# Reshaping a nanobody's interface with a DUF86 protein

An arginine on one helix of the target, a bacterial DUF86 domain-containing protein, gave this site its most distinctive feature: a positive charge that met acidic side chains from two loops of a nanobody. All structures and all shifts in binding described here came from computation, and none was measured.

Target sequence: MSKNYTKQDSIILNLQRACEACIDLAMHIVAEQKFGLPQHSRDAFSLLEEHGVISSAVSKKMKAMVGFRNIAVHDYQQLNLGILQAIVEHHLDDFKQFTKAILDYAKKNS

Starting nanobody: QVQLQESGGGLVQPGGSLRLSCAASGTDEIIQVMGWYRQAPGKERELVASIFADGLAFYAESVEGRFTISRDNVKNTLYLQMNSLKPEDTAMYYCRDADTDSWGQGTQVTVSS

Folding the sequences together gives this model.
Amino acid sequence: MSKNYTKQDSIILNLQRACEACIDLAMHIVAEQKFGLPQHSRDAFSLLEEHGVISSAVSKKMKAMVGFRNIAVHDYQQLNLGILQAIVEHHLDDFKQFTKAILDYAKKNS
Amino acid sequence: QVQLQESGGGLVQPGGSLRLSCAASGTDEIIQVMGWYRQAPGKERELVASIFADGLAFYAESVEGRFTISRDNVKNTLYLQMNSLKPEDTAMYYCRDADTDSWGQGTQVTVSS
């Protein structure tokens, strides 16, 4: 199919998948380590931060990407493709930083 | 619990300007993503502009070049400078905290000759 002409849909789908994966991982760690009972994904990142699993900087970046996902999913057709792509590209490394922090924590505490 | 209070709406002639403000309270944390939305009578709420805590902003195509979103992280306040206003900008304008999906009660902007 014409993926080259629907890059916005692909960008949003990948953003959703990355956010969901990070949220699921955060929730898993919080539950397994019994850090607390989060009501929302934001709470899970805060609990990880409070227990030293992720830094304050990583926590803020993850919350920002989830917040942006919340806007983009419903409103991306109103956004310029170049702006959407630039925002996502500037923040791709945030997901890697989060994953690295989780893996480092798991090695240290397993 | 985040509480959001909009202000600055009013009646203005076409081509005029308004500046909206949204004060956030009930949190000591810097809200990472905030935005302005609007809803005209009989229409769905639509995104106007959004801004990250670091100042990166993005706009709906319908307002780009005319509206400027900004924020003051110390005061935890969001702003929308609206220039070159048109009758189609007439709407209730809402402030949103995208981190927690919290909304203000809105401020009315009416652009009429």

Residues are numbered sequentially along each chain, without an antibody numbering scheme. The arginine was the target's Arg42, and it paired with the binder's Glu29 and Asp99. Nearby, the binder's Val33 and Ala98 lay against a target helix at Gly67, while its Phe52 and Phe58 covered a hydrophobic patch around the target's Phe68 and Ile87. Each mutant was built on, and compared with, the best nanobody up to that point, called the working design.

## The rim and the helix face

The first mutant combined Y59N in CDR2 with D101E in CDR3. The binder's Tyr59 had only grazed the target's Gln78 and Leu79, and Asp101 had no steady partner. Once both changes were introduced, the predicted interaction strengthened, and this became the working design. Asn59 made no lasting contact, but the longer Glu101 reached the target's Asn70, and the binder's Glu61 gained a salt bridge to the target's Lys3. The extra reach may have helped, although neither change was tested alone.

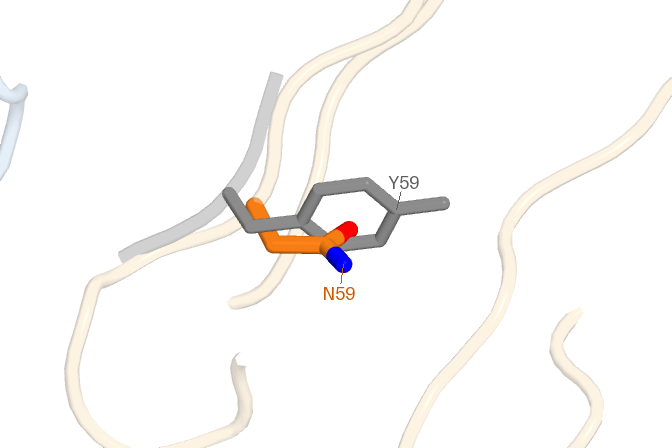
Close-up of Y59N, with the old side chain gray and the new one orange; target residues, blue in the close-ups, are too distant to be drawn here. In every panel, a dashed line is a polar contact in that particular model; the description keeps to bonds found in a majority of the models.

V33L enlarged a CDR1 valine that rested on the target's Ala64, Gly67 and Ile71. The change was predicted to hurt binding. Leucine exchanged Ala64 for Phe68, and the binder's Leu47 lost contact with Ile71. Glycine lets a partner come very close to a helix, and the compact valine probably suited that tight spacing better.

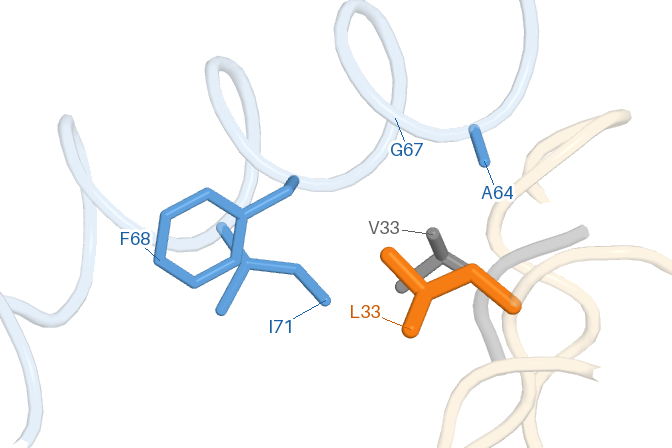
V33L beside the target's Ala64, Gly67, Phe68 and Ile71.

## The hydrophobic patch and its neighbours

F58S came paired with T100I. The binder's Phe58 had covered the target's Phe68, Leu79, Ile83 and Ile87, whereas Thr100 only brushed His40 and Arg42. After these changes, the binder was expected to bind about as before, and the working design stayed in place. Ser58 kept only Ile83, while Ile100 settled against the target's His40 and Arg42. A loss at one end of the site may have offset a gain at the other.

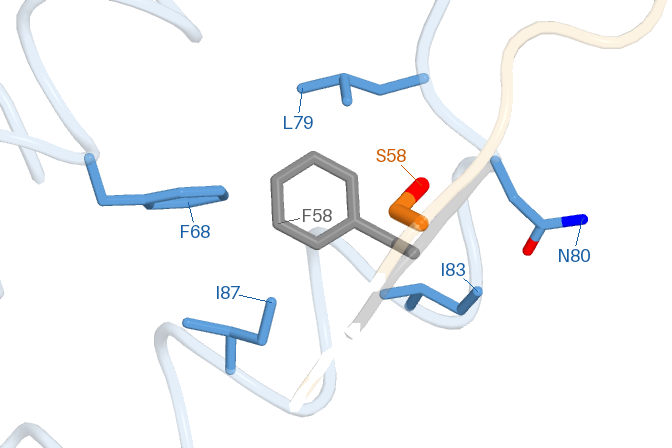
F58S near the target's Phe68, Leu79, Ile83 and Ile87.

The next mutant joined V33L to A98D. Beside the valine, the binder's Ala98 had lain on the target's Gly67 and Ile71, with a backbone hydrogen bond to Asn70. This pair weakened the predicted affinity for the target. The nanobody shifted, Asp98 lost the hydrogen bond, and the binder's Glu29 left the target's Arg42 and Lys63 for Ser56 and Lys60. Since V33L was unfavorable alone, the aspartate's share was unclear.

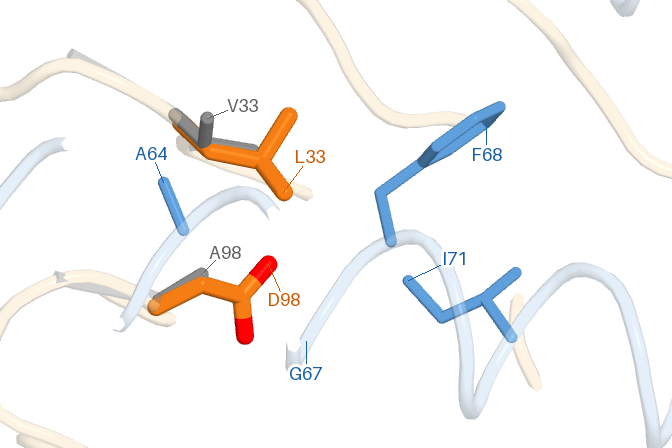
V33L and A98D near the target's Ala64, Gly67, Phe68 and Ile71, with the old binder laid onto the new pose.

F52Q and F58D replaced both CDR2 phenylalanines. Phe52 had touched the target's Ala64, Phe68, Ile87 and His91, and Phe58 the adjoining part of the patch. Once these changes were in, the modelled interaction weakened. Gln52 hardly reached the surface, and Asp58 retained only the target's Leu79 and Ile83. Polar side chains probably made poor cover for so oily a surface.

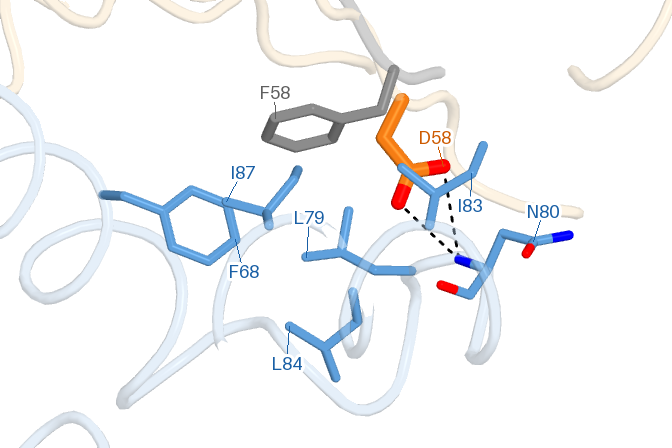
F58D facing the target's Phe68, Leu79, Ile83 and Ile87.

V33L then appeared with E101Y, altering the valine over the target's Gly67 and the glutamate against its Asn70. The combination was predicted to hurt binding severely. Tyr101 reached the target's His74 as well as Asn70, but the pose moved, pulling the binder's Phe52 off Phe68 and its Leu47 off Ile71 and Asp75. The drop exceeded that of V33L alone, suggesting that the tyrosine's added contact came at a price.

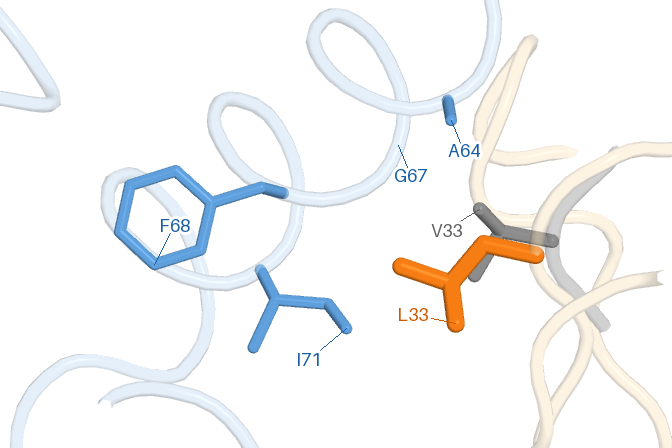
V33L against the target's Ala64, Gly67, Phe68 and Ile71.

## The helix from Ala64 to Ile71

A98E, made alone, lengthened the alanine that lay on the target's Gly67 and Ile71. After this change, the binder was predicted to bind more loosely. Glu98 preserved those contacts and the backbone hydrogen bond to Asn70. However, the binder's Leu47 lost its hold on the target's Ile71 and its hydrogen bond to Gln78, and the salt bridge to the target's Lys3 disappeared. The cost seemed to lie in these indirect effects.

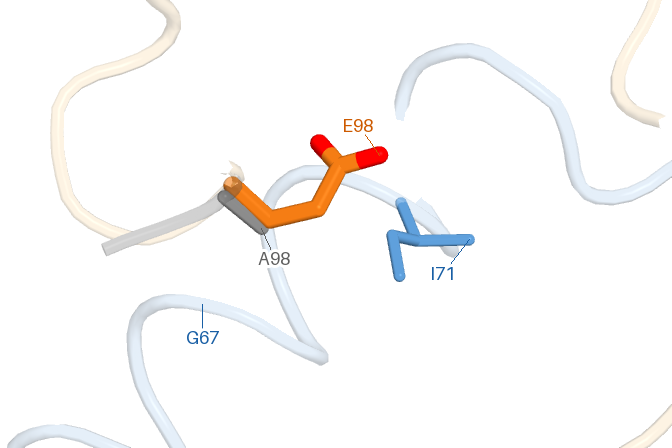
A98E over the target's Gly67 and Ile71.

V33R and R96A changed the valine on the helix and a CDR3 arginine that only skimmed the target's Asn70, Ile71 and Asp75. Predicted affinity for the target fell sharply. No reliable bound arrangement emerged, so there were no new contacts to read. A long, charged side chain would plausibly fit badly in the valine's space, but removing the binder's Arg96 could also have mattered.

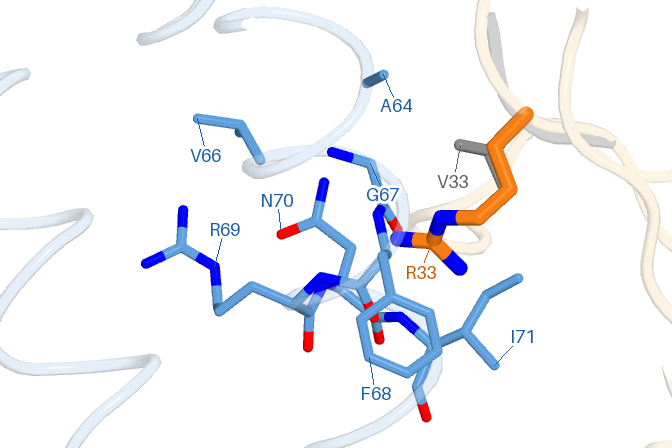
V33R near the target's Ala64, Gly67, Phe68 and Ile71, with the mutant laid onto the earlier design's pose.

Another mutant carried V33P and F52I, replacing residues that both touched the target's Ala64, with Phe52 extending across Phe68, Ile87 and His91. Once the pair was introduced, the computed interaction weakened greatly. The nanobody could not be placed with confidence. Proline may have distorted the binder's backbone, or isoleucine may have lacked the ring's reach.

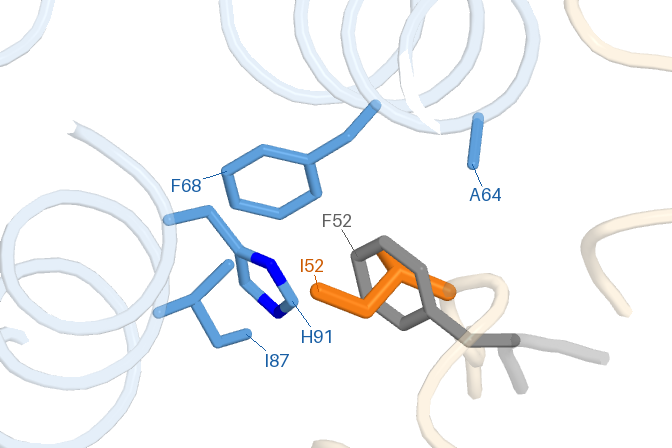
F52I near the target's Ala64, Phe68, Ile87 and His91.

## CDR3 and the basic surface at Arg42

D99E added a methylene group to the aspartate that leaned on the target's Arg42 and formed a salt bridge with it. The change was predicted to help binding and was carried into the working design. Glu99 kept the bridge and also reached the target's Lys63. Around it, the binder's Asp97 gained a salt bridge to Arg42, and its Thr100 closed on His40. The same charge on a longer arm apparently let the loop sit better.

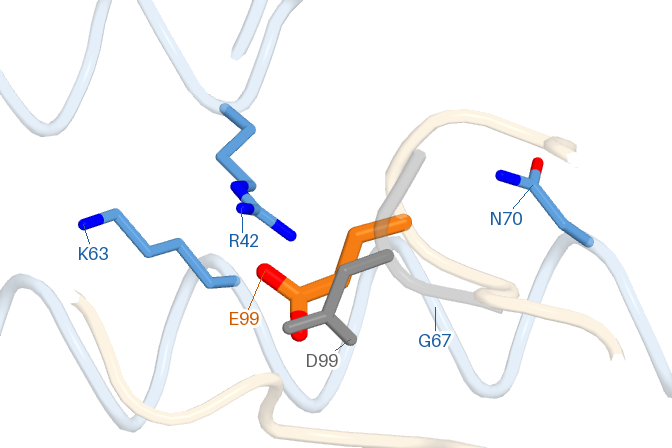
D99E among the target's Arg42, Lys63, Gly67 and Asn70.

F52M and E99W replaced the ring on the target's Ala64, Phe68 and Ile87 and the glutamate just installed at its Arg42. After these changes, the binder was expected to bind far more loosely. Met52 held only Ala64. Trp99 spread over the target's Arg42, Phe45, Lys63 and Val66, but could form no salt bridge, and the one from the binder's Asp97 vanished too. Broader contact evidently did not make up for the lost charge pairing and thinner cover of the patch.

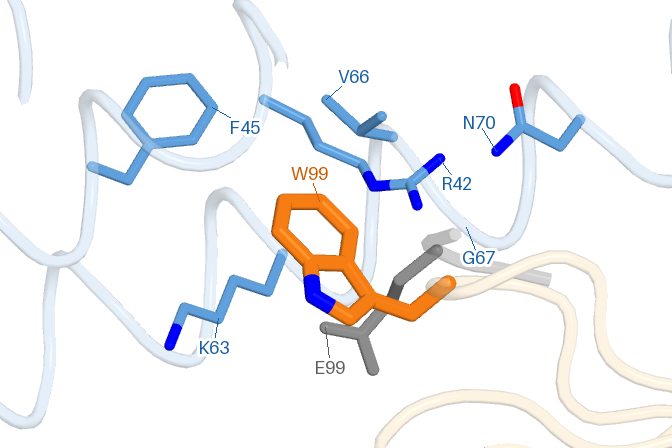
E99W among the target's Arg42, Phe45, Lys63 and Val66.

Q32I was combined with T100Y. The binder's Gln32 had lain along the target's Lys60, Lys63 and Ala64, and Thr100 against His40. This mutant showed a large loss of predicted affinity for the target. It yielded no trustworthy pose, leaving the cause open. Isoleucine may have suited the lysines less than a flexible, polar glutamine did, or tyrosine may have crowded His40.

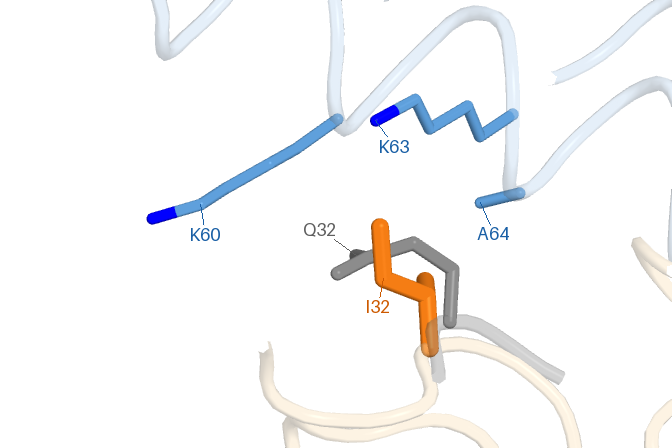
Q32I beside the target's Lys60, Lys63 and Ala64.

A98E and T100I were next made together, replacing the alanine on the target's Gly67 and Ile71 and the threonine on its His40. Once both were introduced, the predicted interaction strengthened, and the mutant became the working design. Glu98 kept the alanine's contacts, Ile100 lay against the target's His40 and Arg42, and the binder's Phe58 regained Ile71. Since A98E alone had been unfavorable before Glu99 was present, the gain may have come from isoleucine's larger nonpolar surface or from the altered loop as a whole.

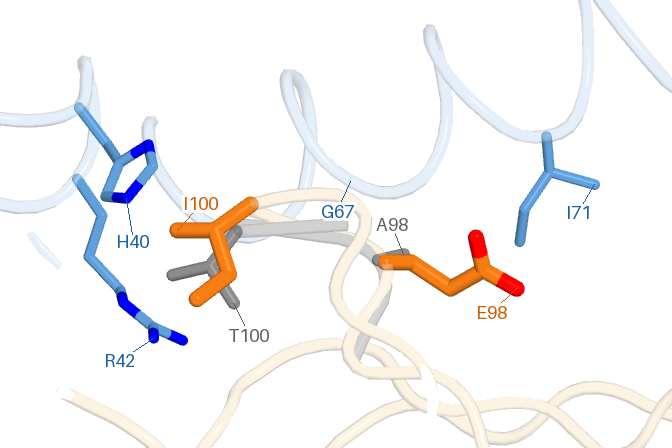
A98E and T100I with the target's His40, Arg42, Gly67 and Ile71.

## The surface around Ile71

S50N and E98F both bordered the target's Ile71. The binder's Ser50 had scarcely reached it, while Glu98 rested on it and on Gly67. The pair was predicted to hurt binding. Asn50 now met Ile71, and Phe98 kept the glutamate's contacts, but the binder's Phe52 slipped off the target's Phe68 and Ile87, and its Leu56 also lost Ile87. Extra bulk here may have levered CDR2 away from the patch.

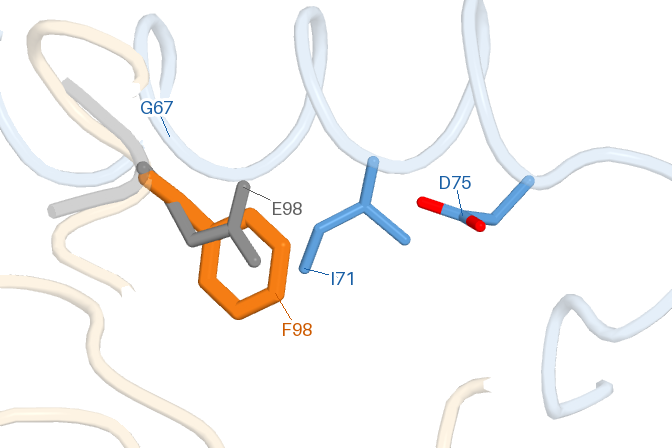
E98F near the target's Gly67, Ile71 and Asp75.

I31L and F58W were conservative changes. The binder's Ile31 had been at the fringe of the target's Arg42, and Phe58 spanned Phe68, Ile71, Leu79, Ile83 and Ile87. After these changes, the binder was predicted to bind less tightly. Both new side chains had the same partners as the old ones, so the contacts did not explain the decline.

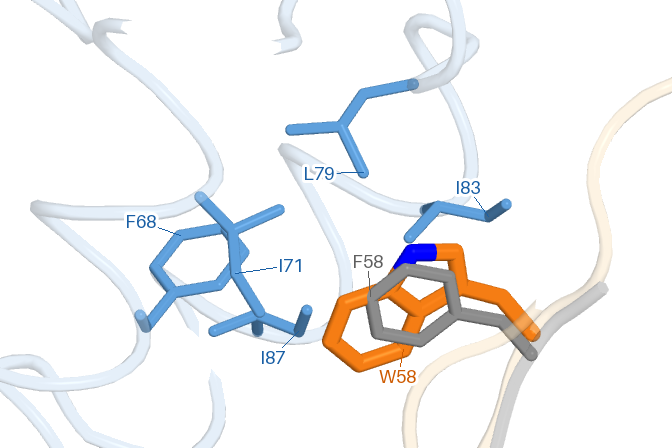
F58W over the target's Phe68, Ile71, Leu79, Ile83 and Ile87.

## The polar edges

I31V shortened that same isoleucine, and the accompanying E99R reversed the charge facing the target's Arg42 and Lys63. Together they greatly weakened the computed affinity for the target. No dependable pose was found. Repulsion between the binder's Arg99 and those basic residues was the likeliest cause, although the valine could not be excluded.

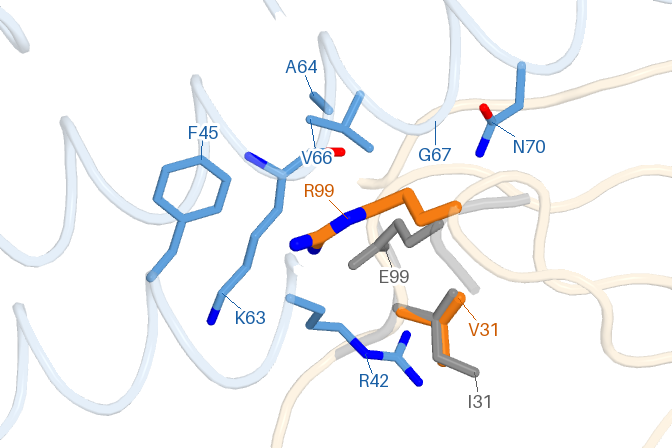
E99R and I31V near the target's Arg42, Phe45, Lys63 and Val66, with the mutant laid onto the earlier design's pose.

E29A came with E99D. The binder's Glu29 had formed a hydrogen bond to the target's Ser46 and a salt bridge to Lys63, and Glu99 had engaged Arg42 and Lys63. Once these changes were introduced, the predicted interaction weakened markedly. Ala29 had no steady partner, and Asp99 kept Arg42 but fell short of Lys63. Withdrawing both acids from that lysine probably contributed to the loss.

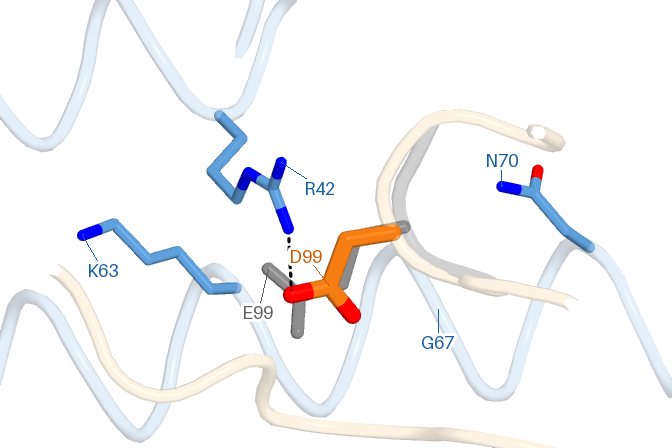
E99D among the target's Arg42, Lys63, Gly67 and Asn70.

E101G removed the side chain that lay against the target's Asn70. The change was predicted to hurt binding. Gly101 made no stable contact, and nothing else in the interface was gained or lost. This suggested that the glutamate's modest contact was useful, though glycine may also have loosened the loop.

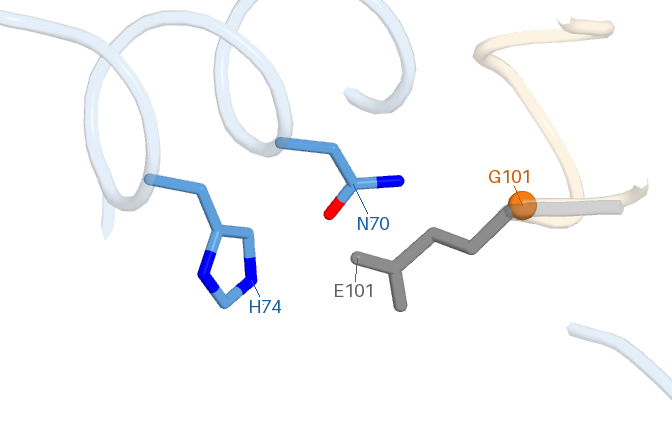
E101G near the target's Asn70 and His74.

D28I and E101R replaced a CDR1 aspartate with no steady partner and the same glutamate at the target's Asn70. After these changes, the binder was expected to bind more loosely. Ile28 still found no partner. Arg101 formed a hydrogen bond to Asn70 but brought its positive charge close to the target's Arg69, and that repulsion may have outweighed the new bond.

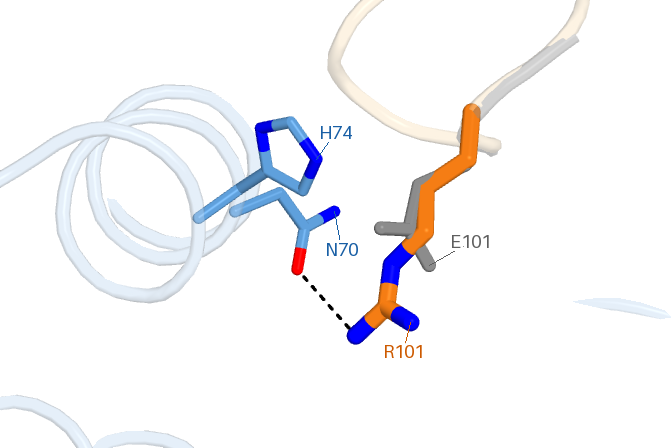
E101R near the target's Asn70 and His74.

## What the target wants from a binder

The best design overall carried Y59N, A98E, D99E, T100I and D101E. It had a confidently modelled interface and was predicted to bind far better than the starting nanobody.

Final nanobody: QVQLQESGGGLVQPGGSLRLSCAASGTDEIIQVMGWYRQAPGKERELVASIFADGLAFNAESVEGRFTISRDNVKNTLYLQMNSLKPEDTAMYYCRDEEIESWGQGTQVTVSS

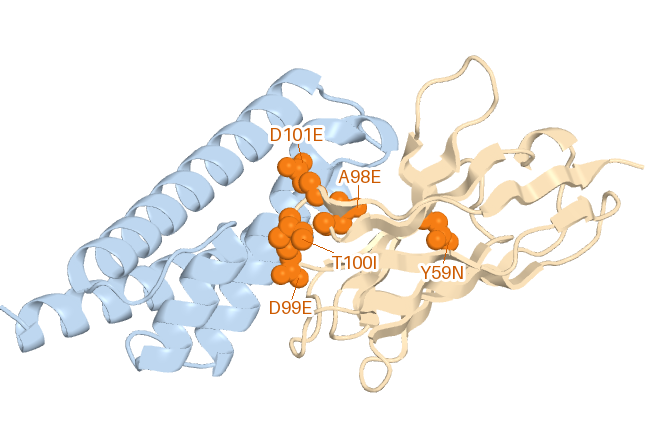
The whole final complex, with the target pale blue, the binder pale orange and the side chains that differ from the start as orange spheres.

The predictions favored acidic side chains facing the target's Arg42 and Lys63, supplied by the binder's Glu29, Asp97 and Glu99. The clearest evidence was at binder position 99, where glutamate outperformed aspartate. Glutamate was also preferred at 101, against the target's Asn70. Isoleucine at 100 and glutamate at 98 were favored as a pair alongside Glu99, with the backbone at 98 keeping its hydrogen bond to Asn70.

On the helix face, the predictions favored a compact valine at binder position 33, with Gln32 retained beside the target's lysines. Over the patch formed by the target's Phe68, Leu79, Ile83 and Ile87, no mutant replacing the binder's Phe52 or Phe58 came out ahead. The framework residues Tyr37 and Leu47, never varied, completed the interface at the target's Asp75 and Gln78.

The features to avoid, some judged only from paired changes, were positive charge near the target's Arg42, Lys63 or Arg69, extra bulk at binder position 33, polar replacements for both phenylalanines, and large rings in CDR3 that came with lost contacts elsewhere.